Substitutions in a minibinder against a Dokdonella universal stress protein

The binder covers the edge of a β-sheet on a universal stress protein from Dokdonella, along with the helices and loops on either side. Much of this surface is hydrophobic, with charged side chains around it. All structures and outcomes described here are model predictions, and none has been checked by experiment.

Target sequence: MKILLATDGSNQGLKAARFLMKNPGILGSKPDVLVLNVDLPLGRSLTTEVGVEAADRYHAESSEMAMRSTLALFKRAGVPCRAVALTGDPATIIAHVAKSKHRQMIVMGSHGHGTLGRLLLGSVTAKTMSLSEVPVLVVR

Starting binder sequence: EEKMTVEELVEKFKSLGIPVEEVGPVPVPASEEAKKALEKNPPYAYVYDEEEGVIHLFKLVLVEEQ

The two are predicted to dock like this:
């Protein structure tokens, strides 16, 4: 199965990766996982102040840190994956990458709290669900 | 490249020993992009609750900010 695993480096994002490792049947006989981190851009003022090259290094380091535990988990399990880091609006980019990279499902964590049939989703998660042309599995 | 139907995906989860429970609707932000996306994707979300070990199946409902 072709999966887009969106992670922000939080414990909730790592839960989504652990769920896939506990349920390898979801991946199927031909696992194809794309791990995606979307970093929020620095403000225009700060980018102008530090320069584009410094901003690029900041985002590269931020995304590497955010994906580190997830990529280590895949490596330890012997499950192949690829990593992509982008900067921008997370929900828009997640939905776009799932389409442009021909993903069959988006998997992501949620910072929201569910209580007795009421599900409180994070804003990124809810927006991603509304924009996605493919199924979204949220792990909490 | 074939999209999975809701029924196929539910059966896949069940075959892995993960129960699936249909629950009430979940609101998501409306937009022209969201309306177009839902034409191509069944309007459902899958939420796995680790404490319960269950996937909750939610129908998506587009809501506009008023």
């Amino acid at each position: 199965m072709k999966i887009l695993l969106a992670t922000d480096g939080s414990n909730q994002g790592l839960k989504a990766a652990r769920f896939l490792m506990k349920n390898p049947g979801i991946l199927g006989s031909k696992p194809d996982v794309l791990v995606l981190n979307v970093d929020l851009p620095l403000g225009r003022s700060l980018t102008t102040e530090v320069g584009v090259e410094a901003a690029d290094r900041y985002h590269a380091e931020s995304s590497e840190m955010a994906m580190r535990s997830t990529l280590a988990l895949f490596k330890r399990a012997g499950v192949p994956c690829r990593a992509v880091a982008l900067t921008g609006d997370p929900a828009t980019i997640i939905a776009h990458v799932a389409k442009s990279k021909h993903r069959q499902m988006i998997v992501m964590g949620s910072h929201g709290h569910g209580t007795l049939g009421r599900l409180l989703l994070g804003s990124v998660t809810a927006k991603t669900m509304s924009l996605s042309e493919v199924p979204v599995l949220v792990v909490r | 490249e074939e999209k999975m139907t809701v029924e196929e995906l539910v059966e896949k989860f069940k075959s892995l020993g993960i129960p699936v429970e249909e629950v009430g609707p979940v609101p998501v932000p409306a937009s022209e992009e969201a309306k177009k996306a839902l034409e191509k994707n069944p309007p459902y979300a899958y939420v796995y609750d680790e404490e319960e070990g269950v996937i909750h199946l939610f129908k998506l409902v587009l809501v506009e900010e008023q």

Each trial makes two substitutions in the incumbent, the best design so far, and is judged against it. The binder has 66 residues, so higher numbers always belong to the target. Lower numbers belong to the binder unless marked as the target's.

Trial 1 makes F13L and Y46E. Phe13, in the first helix, rests on target Ile26 and Leu137. Tyr46, in the third strand, lies against Pro135 and Leu137 and pairs its backbone with Val136 and Val138. In the model, the substitutions appear highly detrimental to binding. The variant cannot be placed reliably on the target, perhaps because two aromatic rings are lost and a charge arrives beside hydrophobic residues.

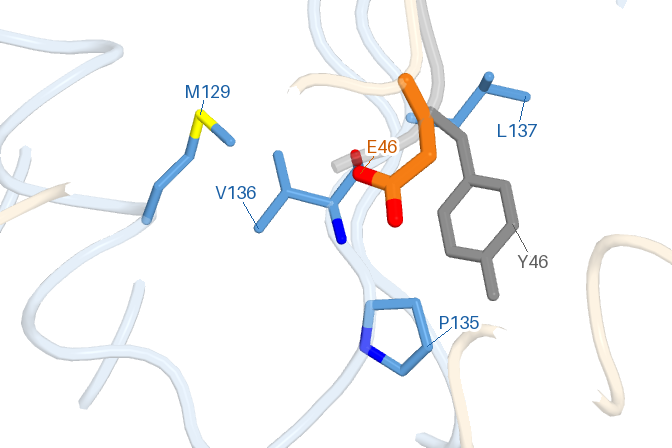
Y46E near target Pro135, Val136 and Leu137, with the old side chain gray, the new one orange and target residues blue. Each close-up shows one of several predicted models, with close polar atoms joined by dashes; the text goes by what most predictions agree on, which may be fewer bonds.

Trial 2 combines K3P and L16M. Lys3, in the opening loop, hydrogen-bonds to the backbone of Glu133, and Leu16, in the first helix, touches target Gly25 and Ile26. For this binder, the pair is predicted to be roughly binding-neutral, and the starting design stays. Pro3 only grazes the target, while Met16 keeps the leucine's contacts and adds target Asn23. Small gains and losses may cancel.

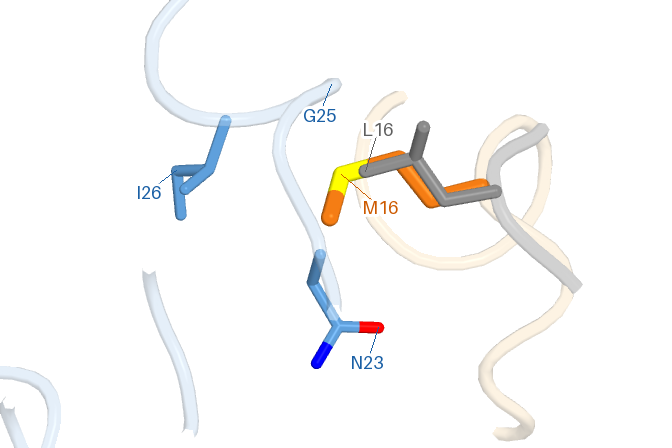
L16M beside target Asn23, Gly25 and Ile26.

Trial 3 changes the fourth strand with F58L and L60K. Phe58 sits against Leu119, and Leu60 against Met129. Computed for this pair: tighter binding to the target, so both substitutions enter the incumbent. Lys60 still lies along Met129 and now hydrogen-bonds to its backbone. Leu58 makes little contact, but Val23 and His56 now reach Leu116, and Val28 reaches Met129. Lysine plausibly suits the site by offering a hydrocarbon stem with a polar tip, though neither substitution is tested alone.

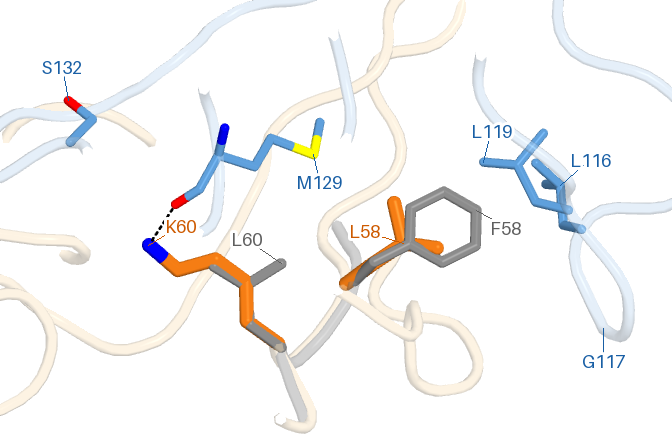
L60K and F58L with target Leu116, Leu119 and Met129.

Trial 4 makes P29R and E33R. Pro29, in the second strand, nestles against Ala126 and Lys127 and has a backbone hydrogen bond to Ser130. Glu33, in the second helix, just brushes Leu131. Swapping in both arginines is expected to leave a much weaker binder of the target. Arg33 leans on Leu131, but Arg29 holds no lasting contact, which suggests that the compact proline's fit is hard to replace.

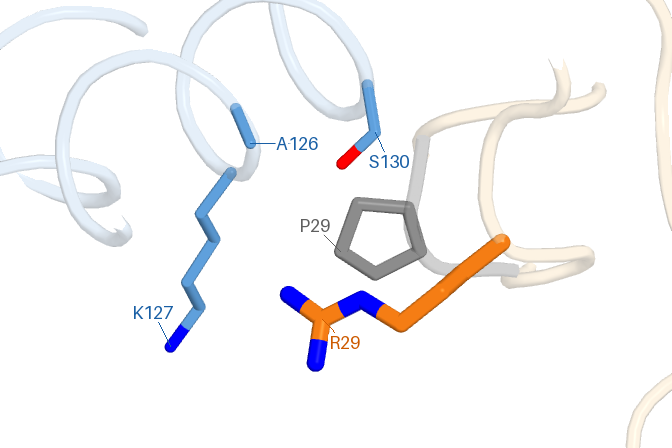
P29R near target Ala126, Lys127 and Ser130.

Trial 5 pairs A45H with L58I. Ala45, in the third strand, touches Met129, while Leu58 skims Leu116 and Leu119. The pair appears detrimental to predicted binding. His45 nevertheless hydrogen-bonds to the backbones of Met129 and Val136, and Ile58 meets Leu119 and Met129. Elsewhere Ile18 loses target Asn23, Val23 loses Leu116 and Val28 loses Met129, so the local gains may come at the expense of the wider fit.

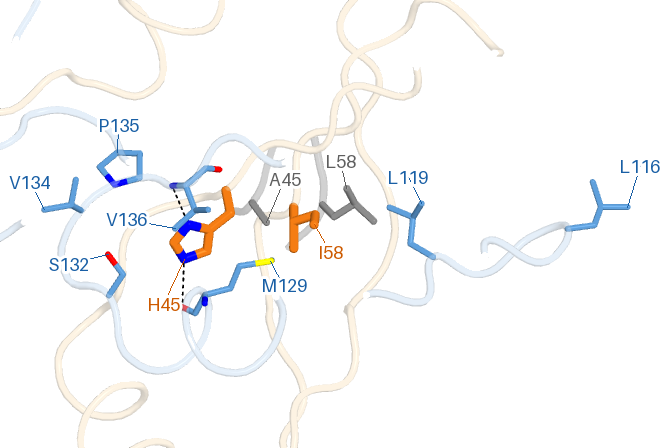
A45H and L58I with target Leu119, Met129, Pro135 and Val136.

Trial 6 makes E2L and D49M. Glu2, in the opening loop, has a backbone hydrogen bond to Gln104, and Asp49, in the third strand, is in marginal contact with Arg140. For this binder, the change is modelled as about binding-neutral and is not kept. Leu2 retains the hydrogen bond, which needs no particular side chain. Met49 lies against Arg140, a gain possibly offset by lost contacts with Leu116 and Leu131.

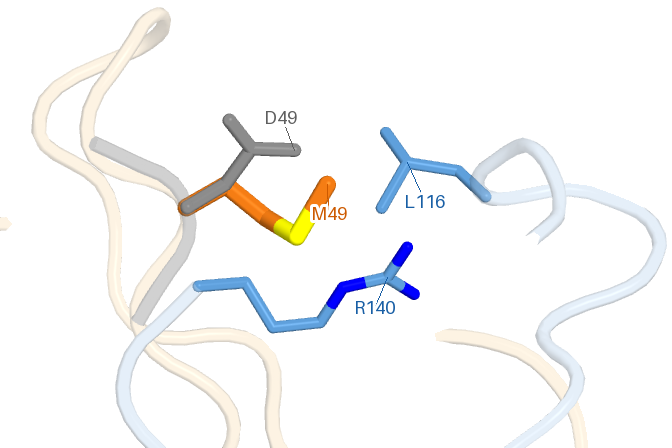
D49M with target Leu116 and Arg140.

Trial 7 combines V28L and Y46R. Val28, in the second strand, touches Met129 and Ser130, while Tyr46 covers Pro135, Val136 and Leu137 along the paired strand. Computed for these substitutions: much weaker binding to the target. Leu28 adds Ala126, but Arg46 keeps only Leu137 and the backbone bond to Val138. As in trial 1, a charge at position 46 may suit this hydrophobic stretch poorly, although a second substitution is present both times.

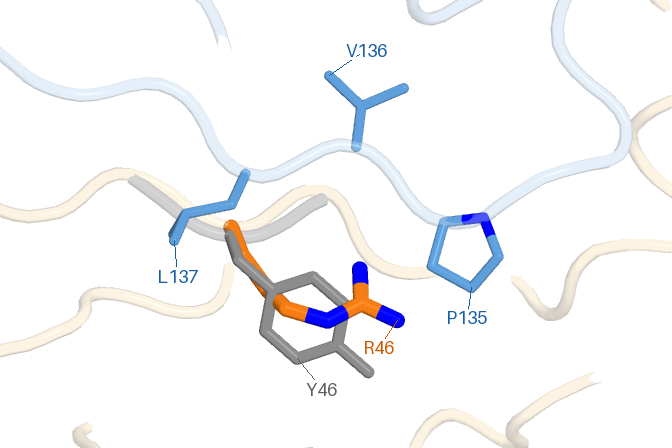
Y46R beside target Pro135, Val136 and Leu137.

Trial 8 makes A34N and Y48R. Ala34, in the second helix, sits on Ser130. Tyr48, in the third strand, contacts target Phe19 and Val139 and pairs its backbone with Val138 and Arg140. Swapping these in is predicted to leave a far weaker binder. Asn34 hydrogen-bonds to Ser130 and Arg48 keeps the backbone pairing, but the Val139 contact goes and the binder shifts on the target. The tyrosine ring may help hold it in place.

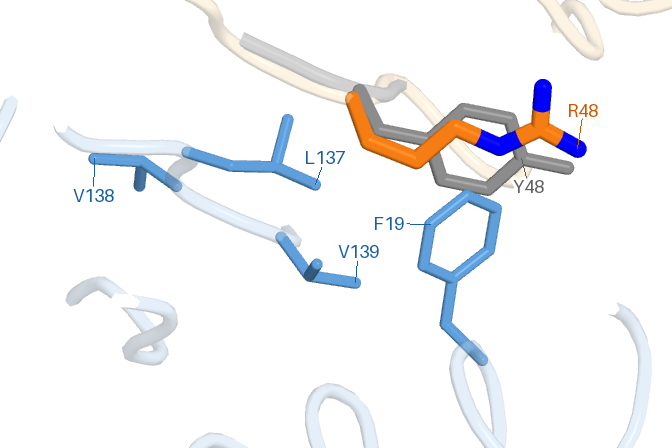
Y48R near target Phe19, Val138 and Val139.

Trial 9 introduces F13I and A34I. Phe13 rests on target Ile26 and Leu137, and Ala34 on Ser130. In the prediction, the pair appears strongly detrimental to binding. No dependable bound arrangement emerges, so contacts cannot explain the result. Both trials that replace Phe13 with an aliphatic residue end this way, hinting that hydrophobicity alone is not enough there.

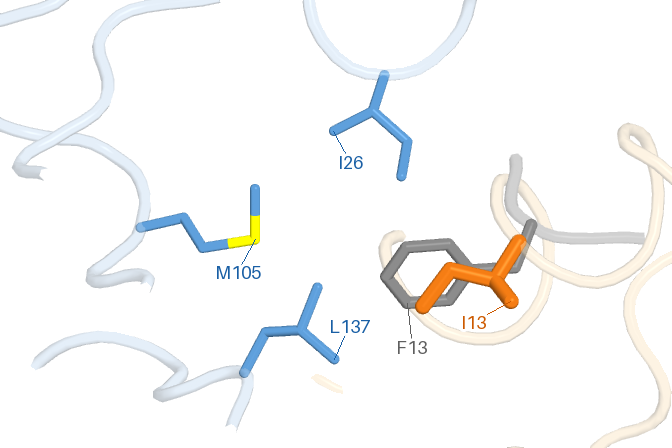
F13I with target Ile26, Met105 and Leu137.

Trial 10 makes A45R and L58M. Ala45 touches Met129, and Leu58 lies just within reach of Leu116 and Leu119. For this binder, the pair greatly hinders modelled binding. Arg45 still meets Met129, but Met58 has no stable partner, and Val23 and Val26 come away from Leu116 and Leu121. A long side chain at position 45 may wedge the surfaces apart.

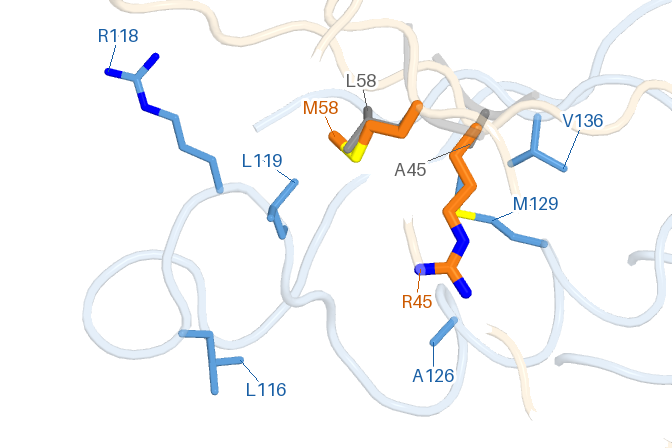
A45R and L58M near target Leu116, Leu119, Met129 and Val136.

Trial 11 alters the opening loop with E2D and K3R. Glu2 bonds through its backbone to Gln104, and Lys3 grazes Glu133. Computed for the pair: essentially unaltered binding, so the incumbent stands. Asp2 keeps the bond and adds a salt bridge to target Lys2, while Arg3 makes no persistent contact. A salt bridge so near the chain's end is probably too exposed to add much.

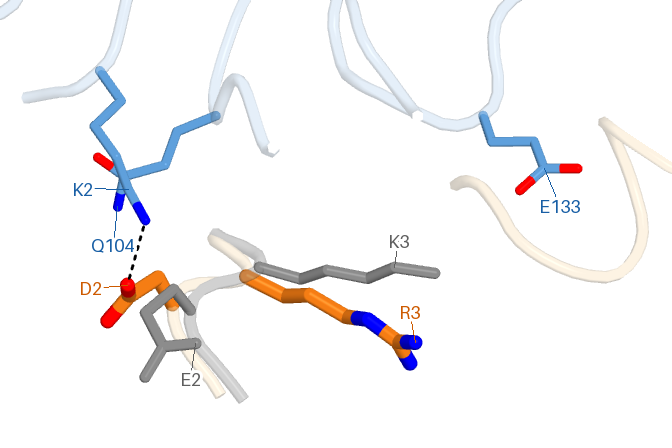
E2D and K3R with target Lys2, Gln104 and Glu133.

Trial 12 makes A37V and V47I. Ala37, in the second helix, touches Leu131, and Val47, in the third strand, touches Leu119 and Arg140. Swapping in both is expected to leave a stronger binder of the target, and this variant becomes the incumbent. Each position keeps its partners, with Val37 adding Glu133 and Ile47 adding Met129. Slightly larger hydrophobic side chains seem to fill spare room, although a few contacts elsewhere lapse and the credit cannot be divided.

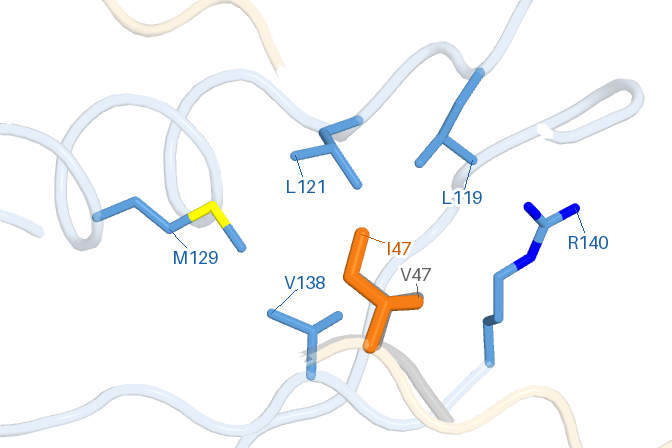
V47I among target Leu119, Met129, Val138 and Arg140.

Trial 13 changes the second helix with A34P and K40E. Ala34 sits on Ser130, and Lys40 brushes Glu133. These appear very detrimental to computed binding. Neither new residue stays in touch with the target, and Val28 and Pro29 lose Met129 and Ala126, respectively. Proline may distort the helix, though the charge reversal beside Glu133 could also contribute.

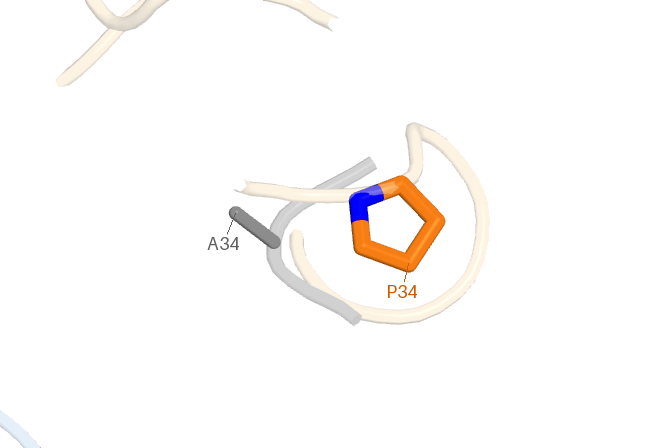
A34P, with the old binder laid onto the new pose and no target residue close enough to be drawn.

Trial 14 pairs E33S with A45F. In the incumbent, Glu33 lies against Leu131 and Ala45 against Met129. For this binder, the pair is predicted to hinder binding severely. Ser33 loses Leu131. Phe45 keeps Met129, but Val23, Val28 and Pro29 each give up a contact, again consistent with crowding at position 45.

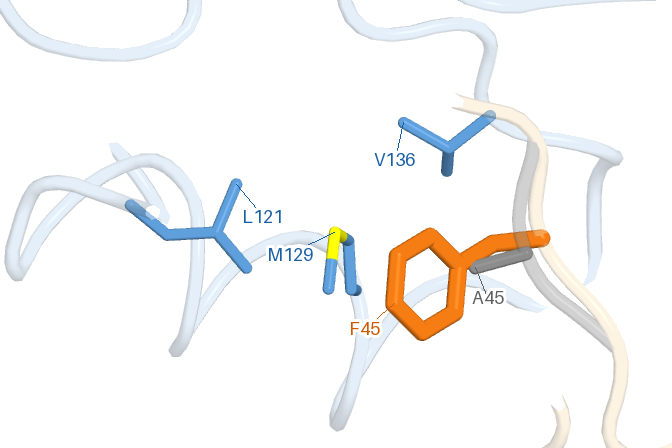
A45F near target Leu121, Met129 and Val136.

Trial 15 makes S31E and I47L. Ser31, in a loop, skims Leu131, while Ile47 contacts Leu119, Met129 and Arg140. Computed for these two: far weaker binding to the target. The model finds no convincing placement for the variant, leaving the cause uncertain. One possibility is that the strand needs a β-branched residue such as valine or isoleucine at position 47.

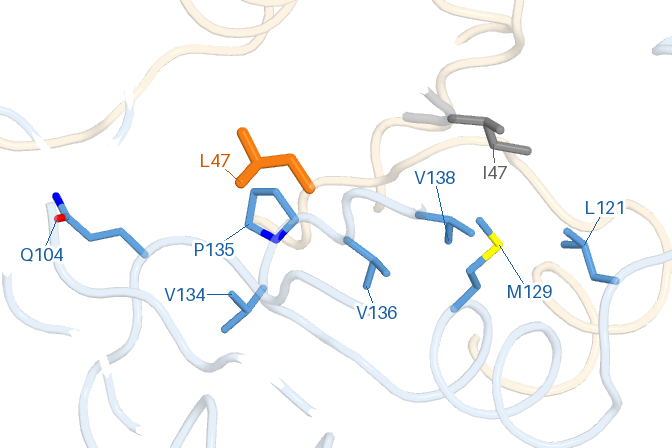
I47L, with the variant laid onto the earlier design's pose, near target Leu121, Met129, Val136 and Val138.

Trial 16 combines P29Y and A45D. Pro29 fits against Ala126 and Lys127 and bonds to Ser130, while Ala45 touches Met129. Swapping in this pair is predicted to leave a much weaker binder. Asp45 gains a hydrogen bond to the backbone of Val136, but Tyr29, like the earlier arginine, finds no firm contact. Losing the proline's fit and partly burying a charge are both plausible costs.

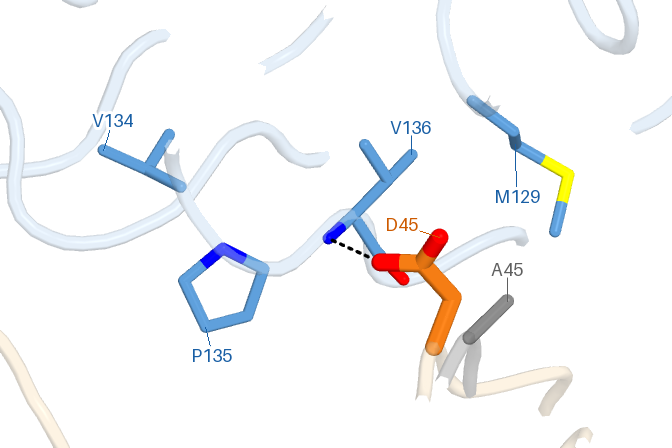
A45D beside target Met129, Pro135 and Val136.

Trial 17 makes I18F and I47V. Ile18, in a loop, touches target Phe19 and Asn23, and Ile47 touches Leu119, Met129 and Arg140. The pair appears largely inconsequential for predicted binding and is not carried forward. Phe18 adds target Ile26, while Val47 gives up Met129. Either the two effects offset each other or isoleucine has little advantage over valine here.

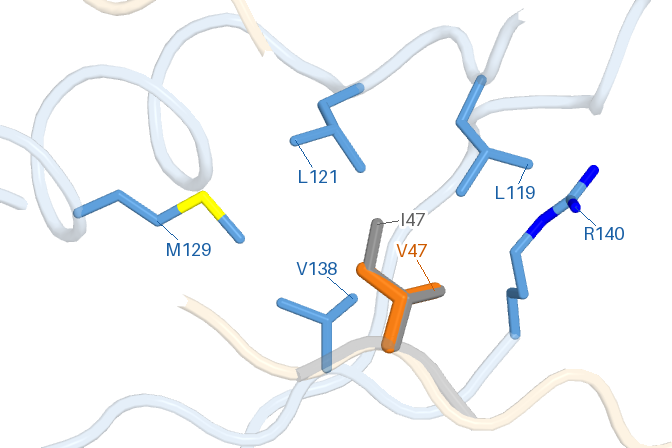
I47V among target Leu119, Met129, Val138 and Arg140.

The best design overall is the incumbent from trial 12, carrying A37V, V47I, F58L and L60K. It is predicted to bind far better than the starting design, and its interface is modelled with confidence.

Final binder sequence: EEKMTVEELVEKFKSLGIPVEEVGPVPVPASEEAKKVLEKNPPYAYIYDEEEGVIHLLKKVLVEEQ

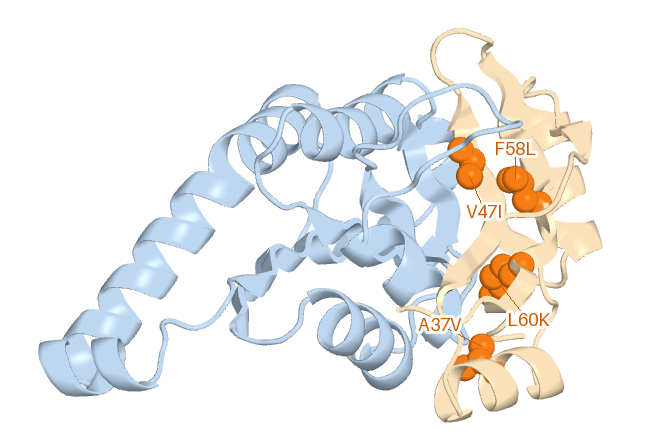
The whole final complex, with the target pale blue, the binder pale orange and side chains that differ from the start shown as orange spheres.

Against this target, the predictions favor a binder that extends the β-sheet, pairing the backbones of Tyr46, Tyr48 and Glu50 with Val136, Val138 and Arg140. Since substitutions come in pairs, the preferences at single positions are inferences. Aromatic side chains at 13, 46 and 48 cover the hydrophobic patch formed by target Phe19, Leu137 and Val139, while an acidic residue at 50 forms salt bridges to target Lys15 and Lys22. Around Met129, Ser130 and Leu131, the favored set is proline at 29, alanine at 34 and 45, valine at 37, isoleucine or valine at 47, and lysine at 60 together with leucine at 58. Positions 2, 3, 16, 18 and 49 tolerate the changes tried.

The predictions argue against charges at 46 and 48, aliphatic replacements for Phe13, loss of Pro29, and larger residues at 34 or 45, even when these offer a new hydrogen bond.